Substitutions in a nanobody against a NIPSNAP domain-containing protein

The target is a NIPSNAP domain-containing protein: MVTCVIHYRVDADKLAEFEQYAKLWISLVNKFGGQHQGYFLPSEGDNNLAIAMFTFASLAKYEEYRNASFADEDCQAAFEYAKQTKCIQSYRRSFMRPVFGE

The starting nanobody, numbered sequentially along its chain: QVQLVESGGGLVQPGGSLRLSCAASGFTFSSNVMTWVRQAPGKGPEWIAVIESNGSTLRTDSTKGRFTISRDNAKNTLYLQMTSLKPEDTALYYCAKESRGSEGGNLDYRGPGTQVTVSS

The predicted pose of the binder on its target:
Amino acid sequence: MVTCVIHYRVDADKLAEFEQYAKLWISLVNKFGGQHQGYFLPSEGDNNLAIAMFTFASLAKYEEYRNASFADEDCQAAFEYAKQTKCIQSYRRSFMRPVFGE
Amino acid sequence: QVQLVESGGGLVQPGGSLRLSCAASGFTFSSNVMTWVRQAPGKGPEWIAVIESNGSTLRTDSTKGRFTISRDNAKNTLYLQMTSLKPEDTALYYCAKESRGSEGGNLDYRGPGTQVTVSS
């Protein structure tokens, strides 16, 4: 299993737009065989930090998702939404091995 | 405004090597996720590798161990080092700046590409 962890720098004046972006992508990742673990938006502390986590069975399954998203109309609409609102200032992804309790 | 210009493509024999470059301008290169994508005739686009702003990389299984993505933030340049080239690597290779907040392979801007042809 591999978990993609995304650290976003968000525009603090556009958190409502980022929340809408997050809702779109939770369903889209799940549509392509991922397991989205949620978005975490600012509550107290850094008002520009958001985090997302989603898991695929393997890196190969993430690759399939990436390639499929090129042609998917819903993914393209979600990308366009982020571009138009400019709610995201920057981001970085890490691919991590998840550990769960027993 | 945003410009990406690829270079370094050409004709090479199977087993050969090439280094592709992508010169970037019009945006803050060091803070953006960059990617290489290829497209063979009659096929859809295929992402090859991604490099995060911090230099961490992700690559596909199909190029495992043969292609290495890198960046030089001081020169605003993205690289793809290709080795052990095979005829199936023949494609138009282009670099791209990913969309802000992209969860997948959407590309804000891309260059015109550089042709790589692997043939004896």
């Amino acid at each position: 299993m591999v978990t993609c962890v995304i650290h976003y720098r968000v525009d603090a004046d556009k958190l409502a737009e980022f929340e809408q972006y997050a809702k779109l992508w939770i369903s889209l990742v799940n549509k392509f065989g991922g397991q989205h673990q949620g978005y975490f938006l600012p509550s107290e502390g850094d008002n520009n930090l958001a985090i997302a986590m989603f898991t695929f069975a393997s890196l190969a399954k993430y690759e399939e998702y990436r390639n499929a998203s090129f042609a998917d109309e819903d993914c393209q609409a979600a990308f366009e939404y982020a571009k138009q609102t400019k709610c995201i200032q920057s981001y970085r992804r890490s691919f991590m091995r998840p550990v769960f309790g027993e | 405004q945003v410009q990406l210009v690829e270079s370094g493509g050409g004709l090479v024999q199977p087993g050969g090597s090439l280094r592709l470059s992508c010169a970037a301008s019009g945006f803050t290169f060091s803070s953006n996720v960059m990617t290489w994508v290829r497209q063979a005739p009659g096929k859809g686009p295929e992402w090859i590798a991604v490099i995060e702003s911090n230099g961490s990389t992700l690559r596909t299984d199909s190029t495992k161990g043969r292609f290495t993505i890198s960046r030089d933030n001081a020169k605003n340049t993205l690289y793809l080092q290709m080795t052990s080239l095979k005829p199936e690597d023949t494609a138009l290779y282009y670099c791209a700046k990913e969309s802000r907040g992209s969860e997948g392979g959407n590309l804000d801007y891309r260059g015109p590409g550089t042709q790589v042809t692997v043939s004896s």

All structures and binding changes here are computed predictions, not experimental observations.

1. E103F, applied to the starting binder, yields a predicted affinity about equal to the parent's. In CDR3, Glu103 hydrogen-bonds to the target's Tyr8 and Tyr39 and lies against Trp25 and Phe54. Phenylalanine gives up both bonds but adds packing with target Ile6 and Tyr65, so polar losses and nonpolar gains may cancel. The starting design remains the parent.

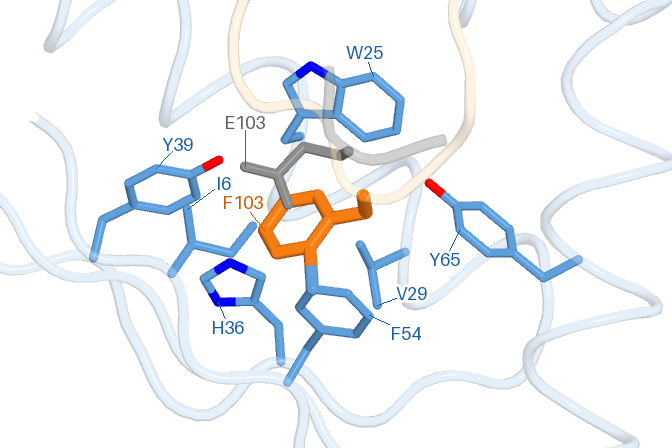
E103F, with the old side chain in gray, the new one in orange and target residues including Ile6, Trp25, Phe54 and Tyr65 in blue. These views use one predicted model apiece and draw its polar contacts as dashes; the text counts only contacts that most of the models share.

2. The R100P/S102G variant is predicted to be a stronger binder than the parent. CDR3 position 100 trades contact with the target's Ile88 for Lys83, while position 102 leaves target Tyr91 but keeps its backbone hydrogen bond to Arg93. The binder's Glu103 gains contacts with target Ile6 and Tyr21, and its Asp108 forms a salt bridge with Lys83. The loop may settle more favorably, though this comparison cannot credit either substitution alone. Both carry forward.

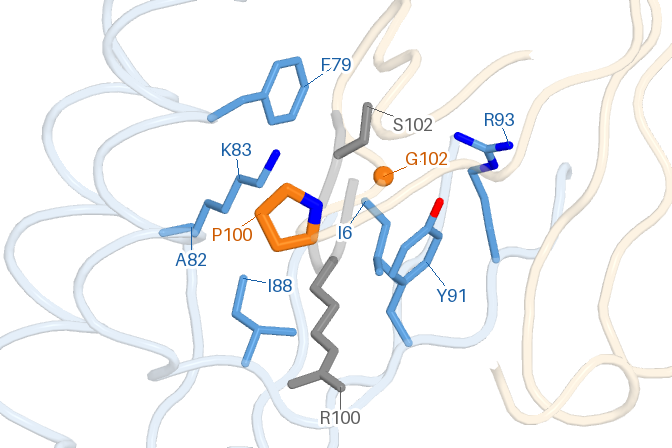
R100P/S102G beside target Lys83, Ile88, Tyr91 and Arg93.

3. Next to the new parent, the G102W variant is predicted to bind worse. Tryptophan reaches the target's Ile6, Trp25, Phe54 and Tyr65 but loses the backbone bond to Arg93. The binder's Glu103 also loses its hydrogen bonds to target Tyr8 and Tyr21, suggesting that the ring intrudes on its neighbor's pocket. Gly102 stays.

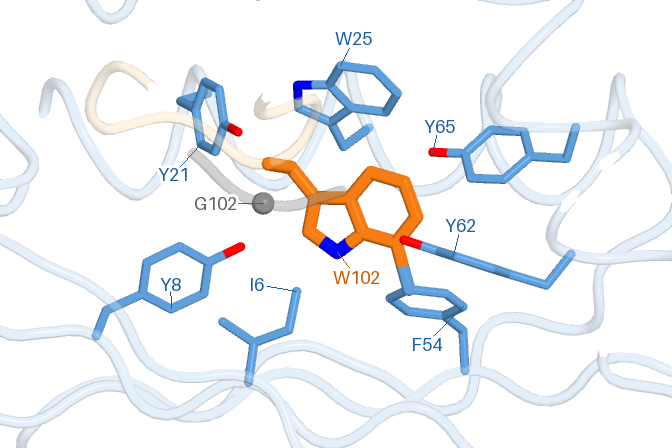
G102W with target Ile6, Trp25, Phe54 and Tyr65.

4. Per the model, V33W/G104W sharply lowers affinity. In the parent, Val33 of CDR1 rests against the target's Tyr91, and Gly104 of CDR3 grazes target residues including Trp25, Tyr65 and Arg66. The variant cannot be placed reliably on the target. Crowding is plausible, but either tryptophan could be responsible, and neither is kept.

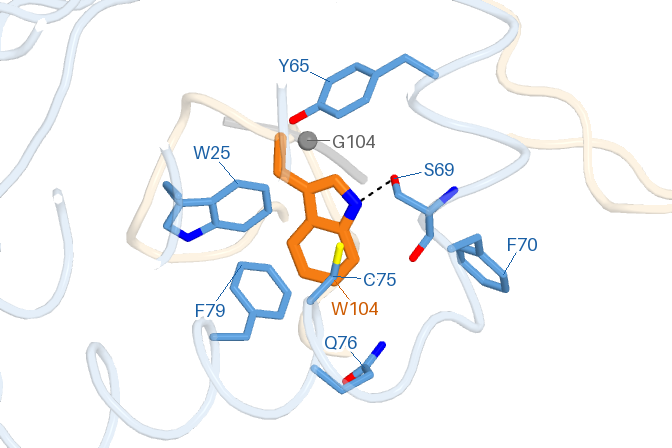
G104W among target Trp25, Tyr65, Ser69 and Phe79.

5. G105N yields a binder computed to be on a par with the parent. This CDR3 position retains its backbone bond to the target's Ser69, while the new side chain hydrogen-bonds to Arg66 and touches Phe70. The added contacts bring no clear benefit, so the parent stands.

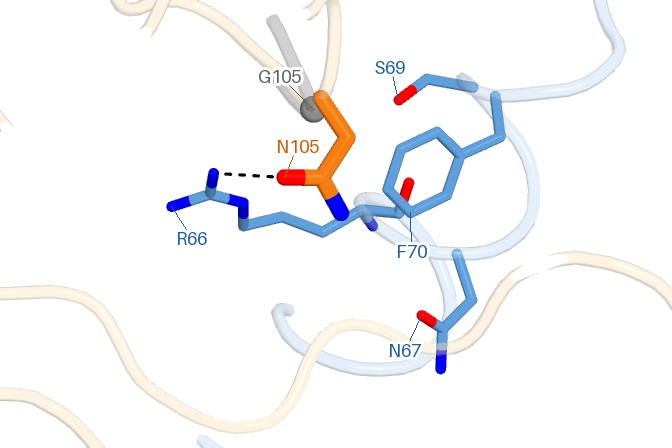
G105N near target Arg66, Ser69 and Phe70.

6. The G105L variant is essentially no different from the parent in predicted binding. Leucine also lies against the target's Arg66 and Phe70, while the binder's framework Trp47 shifts its packing from target Tyr62 and Phe70 to Asn67. Position 105 seems to tolerate a medium-sized side chain, polar or nonpolar, without profiting from it. Glycine is retained.

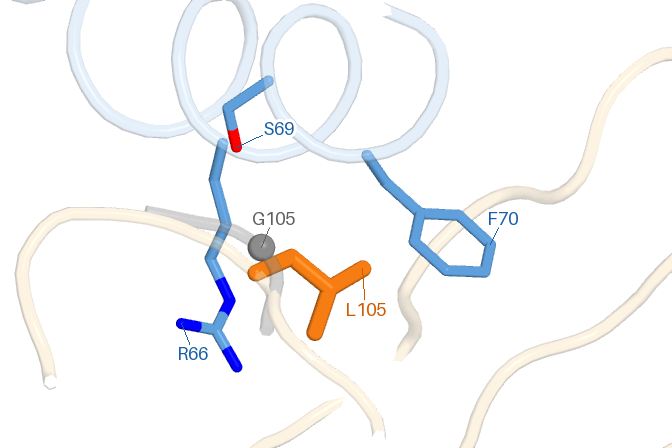
G105L beside target Arg66, Ser69 and Phe70.

7. Compared with the parent, the G102V variant binds worse in the model. Valine preserves the backbone bond to the target's Arg93 and adds contact with Phe79, while the binder's Pro100 moves from target Lys83 to Ile88. A branched side chain restricts the backbone and may disfavor a loop shape that glycine allows. The substitution is dropped.

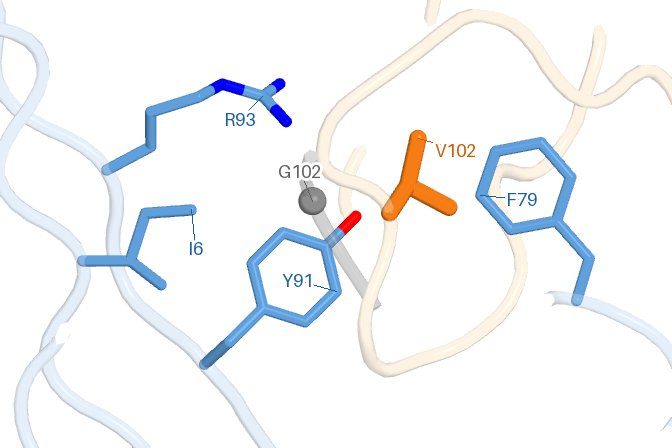
G102V with target Phe79, Tyr91 and Arg93.

8. According to the model, P100Y/G101W lowers affinity. Tyr100 contacts the target's Ile88 in place of Lys83. Where Gly101 only brushes the surface, tryptophan leans on the target helix at Phe79, Ala82 and Lys83. These contacts do not explain the decline, although replacing proline and glycine together could disturb the CDR3 turn. The parent is unchanged.

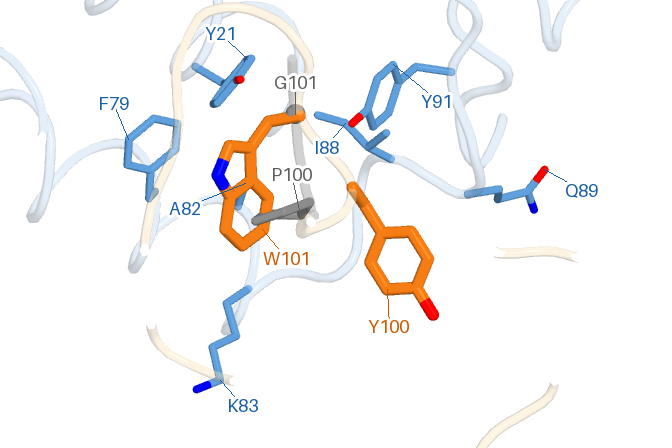
P100Y/G101W near target Phe79, Ala82, Lys83 and Ile88.

9. L58W, applied to the parent, yields roughly equivalent predicted binding. Leu58 in CDR2 touches the target's Leu59 and Phe95, whereas tryptophan touches only Phe95. The larger ring appears to offer this hydrophobic patch no advantage, and leucine stays.

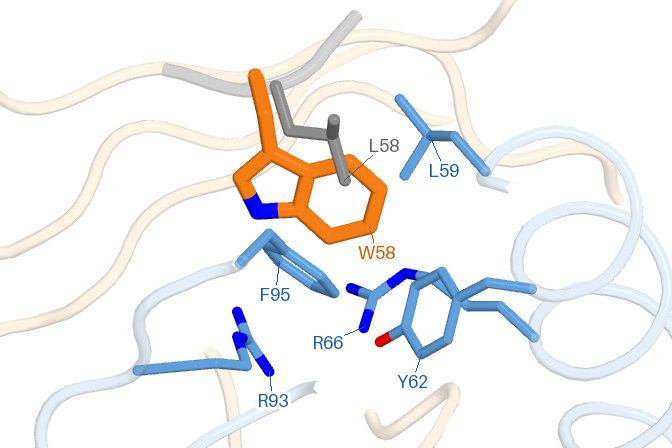
L58W beside target Leu59, Tyr62 and Phe95.

10. The E98K variant is predicted to be a far weaker binder than the parent. Glu98 in CDR3 forms salt bridges with the target's Arg66 and Arg93 and a hydrogen bond with Tyr91. With lysine, no dependable bound structure emerges. A positive charge between two arginines probably turns attraction into repulsion, and Glu98 is kept.

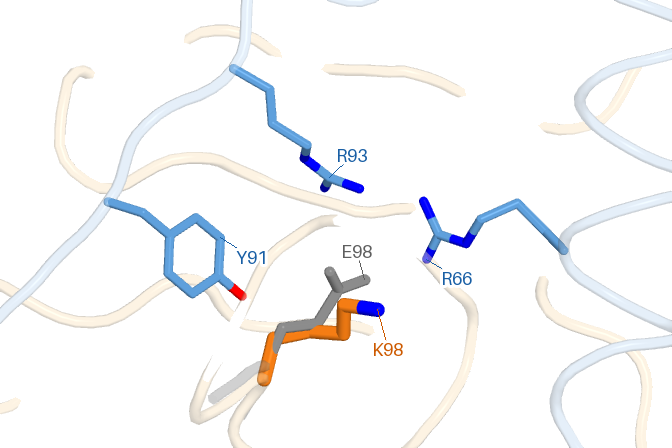
E98K with target Arg66, Tyr91 and Arg93.

11. Next to the parent, the S53A variant is expected to bind about equally well. Neither serine nor alanine at this CDR2 position makes a lasting contact with the target, which may be why the hydroxyl is dispensable. The change is not carried forward.

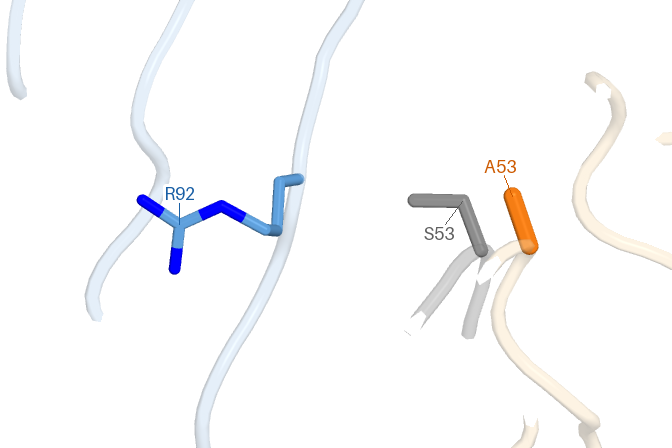
S53A shown with target Arg92.

12. Per the model, E52W/G105W greatly reduces affinity. The parent's Glu52, in CDR2, forms a salt bridge with the target's Arg93, and its Gly105 backbone bonds to target Ser69. The variant has no trustworthy placement. Lost charge pairing, excess bulk or both could be the cause, and the pair is discarded.

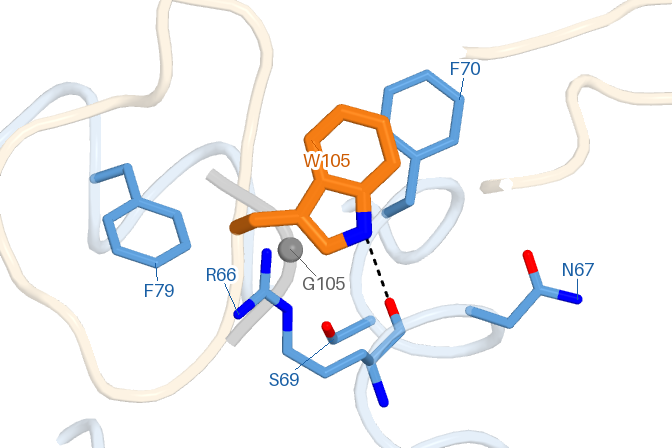
G105W among target Arg66, Asn67, Ser69 and Phe70.

13. V33A yields a binder predicted to be tighter than the parent. Valine sits against the target's Tyr91, whereas alanine only skims Tyr91 and Arg93. Elsewhere, the binder's Gly101 gains a backbone bond to target Tyr8 and its Asn106 reaches target Cys75 and Gln76, although its Glu98 loses the bond to Tyr91. Trimming CDR1 may give CDR3 room to settle. This variant becomes the parent.

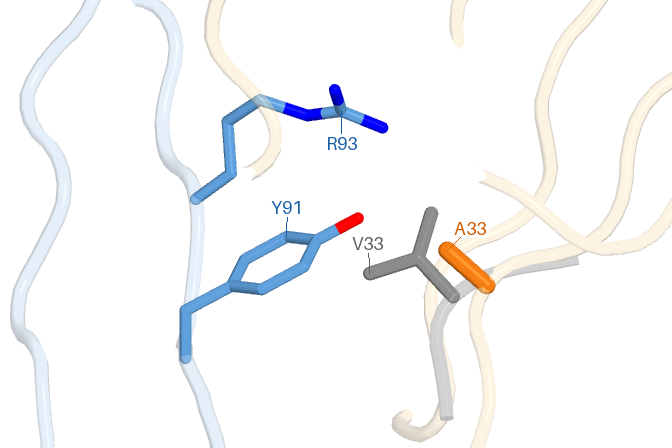
V33A beside target Tyr91 and Arg93.

14. The E52R variant is modelled as a much weaker binder than this parent. Glu52 lies along the target's Arg93 and pairs with its charge, while the arginine variant gives no reliable complex. Repulsion is the likely reason, perhaps compounded by size. This single substitution points to position 52 itself as important, and glutamate stays.

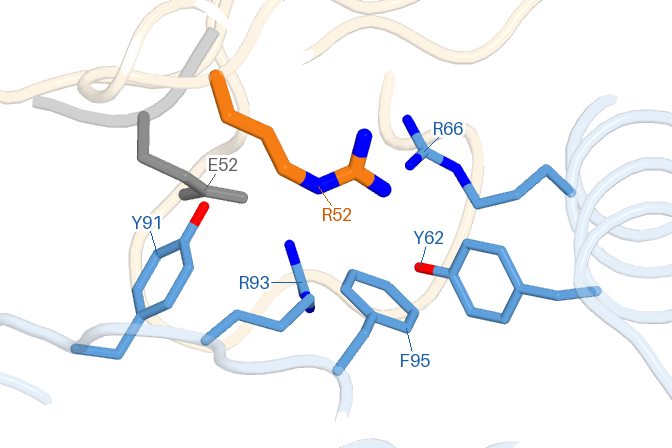
E52R near target Arg66, Tyr91, Arg93 and Phe95.

15. Set against the parent, the S99G/E103D variant is predicted to bind about as well. Gly99 in CDR3 loses serine's contact with the target's Phe79 and its backbone bond to Tyr91. Asp103 preserves the hydrogen bonds to target Tyr8, Tyr21 and Tyr39 but, being shorter, no longer reaches Ile6 or Phe54. New bonds, such as one from binder Thr35 to target Arg66, may compensate. Neither substitution is adopted.

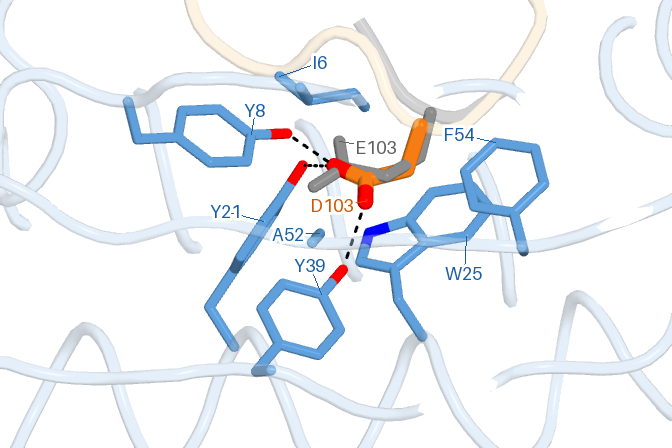
E103D with target Tyr8, Tyr21, Trp25 and Tyr39.

16. In the model, E103Y boosts affinity. Tyrosine gives up glutamate's hydrogen bonds to the target's Tyr8 and Tyr21, keeps one to Tyr39 and adds one to His36. Its ring nestles among target Ile6, Tyr21, Trp25, Val29, Tyr39 and Phe54. Since phenylalanine makes little difference in an earlier parent, this pocket seems to reward a ring combined with a hydrogen-bonding group. Tyr103 carries forward.

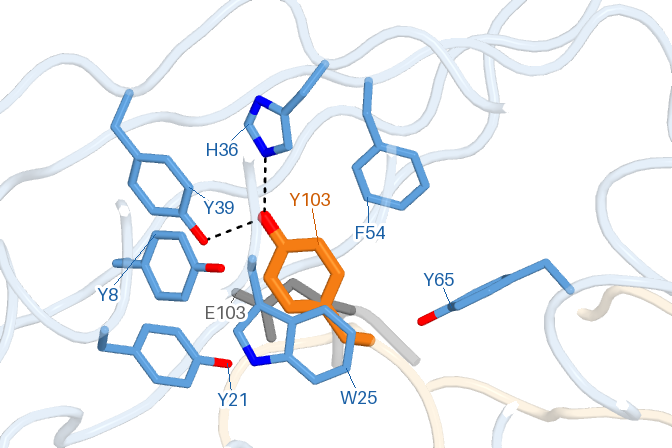
E103Y among target Tyr21, Trp25, His36, Tyr39 and Phe54.

17. E98G/N106G, applied to the new parent, yields far looser predicted binding. It removes two CDR3 side chains: Glu98, which bridges the target's Arg66 and Arg93, and Asn106, which touches target Phe79. The bound arrangement becomes too uncertain to read. Losing the salt bridges would fit the E98K result, but position 106 may contribute too. Both parent residues stay.

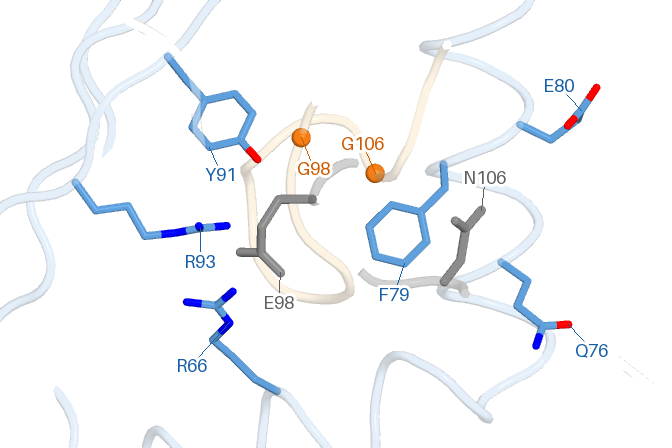
E98G/N106G with target Arg66, Phe79 and Arg93.

18. The G102S variant is computed to be a far weaker binder than the parent. Restoring the starting serine keeps the backbone bond to the target's Arg93 and adds packing with Tyr91 and Arg93, but the binder's Tyr103 loses contact with target Tyr21. Even a small side chain is costly, suggesting that glycine's backbone freedom is what matters here. Gly102 is retained.

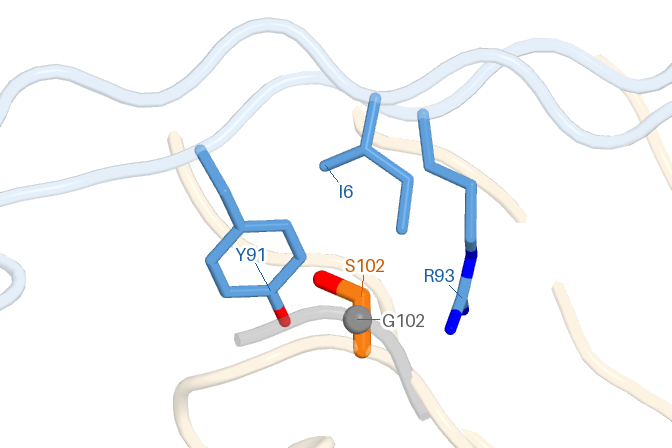
G102S beside target Ile6, Tyr91 and Arg93.

19. Next to the parent, the G101Y/G105M variant is predicted to bind much worse. Tyr101 keeps the backbone bond to the target's Tyr8, adds one to Tyr21 and covers Phe79, Ala82 and Lys83. Met105 presses against target Arg66 and Phe70, which glycine scarcely reaches. However, the binder's Ser99, Pro100 and Tyr109 each lose a contact. The added bulk may displace the loop, though the two effects cannot be separated. The parent stands.

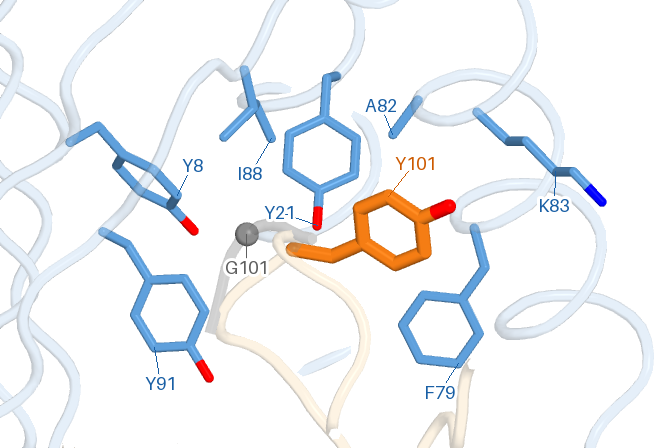
G101Y near target Tyr8, Tyr21, Phe79, Ala82 and Lys83.

The best design overall is variant 16, which carries V33A/R100P/S102G/E103Y and is predicted, in a confidently modelled complex, to bind far better than the start: QVQLVESGGGLVQPGGSLRLSCAASGFTFSSNAMTWVRQAPGKGPEWIAVIESNGSTLRTDSTKGRFTISRDNAKNTLYLQMTSLKPEDTALYYCAKESPGGYGGNLDYRGPGTQVTVSS

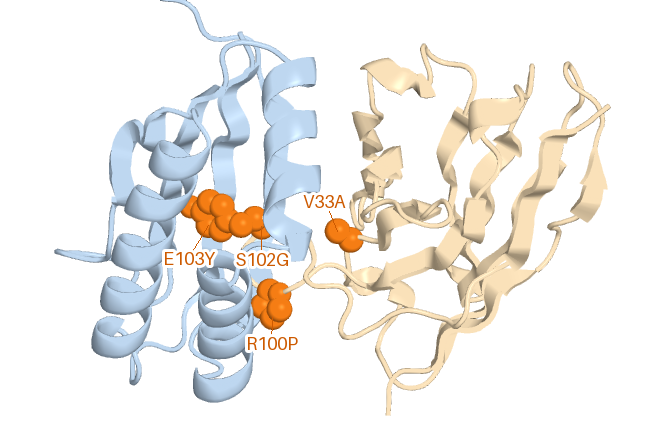
The final complex, with the target in pale blue, the binder in pale orange and side chains that differ from the start as orange spheres.

Against this target, the predictions favor a binder with two acidic anchors: Glu52 facing the target's Arg93, and Glu98 between target Arg66 and Arg93. They favor tyrosine at position 103, filling the target's aromatic pocket while hydrogen-bonding to His36 and Tyr39. Around these, they prefer glycine at 102 and a small alanine at 33, with Pro100 compatible but never tested alone. The binder's Val37, Pro45, Trp47 and Leu107 supply hydrophobic contact with target Phe70, though none is varied, and its Leu58 covers the target's Leu59, Tyr62 and Phe95.

The predictions disfavor positive charge at binder positions 52 and 98, and every side chain tried at 102. Paired substitutions that put a large aromatic residue in place of Gly101, Gly104 or Gly105 also fare poorly. The single changes tried at 53, 58 and 105 are tolerated without gain. Extra contacts alone are a poor guide here, because small residues that seem to let CDR3 seat its anchors do as well as or better than larger ones that touch more of the target.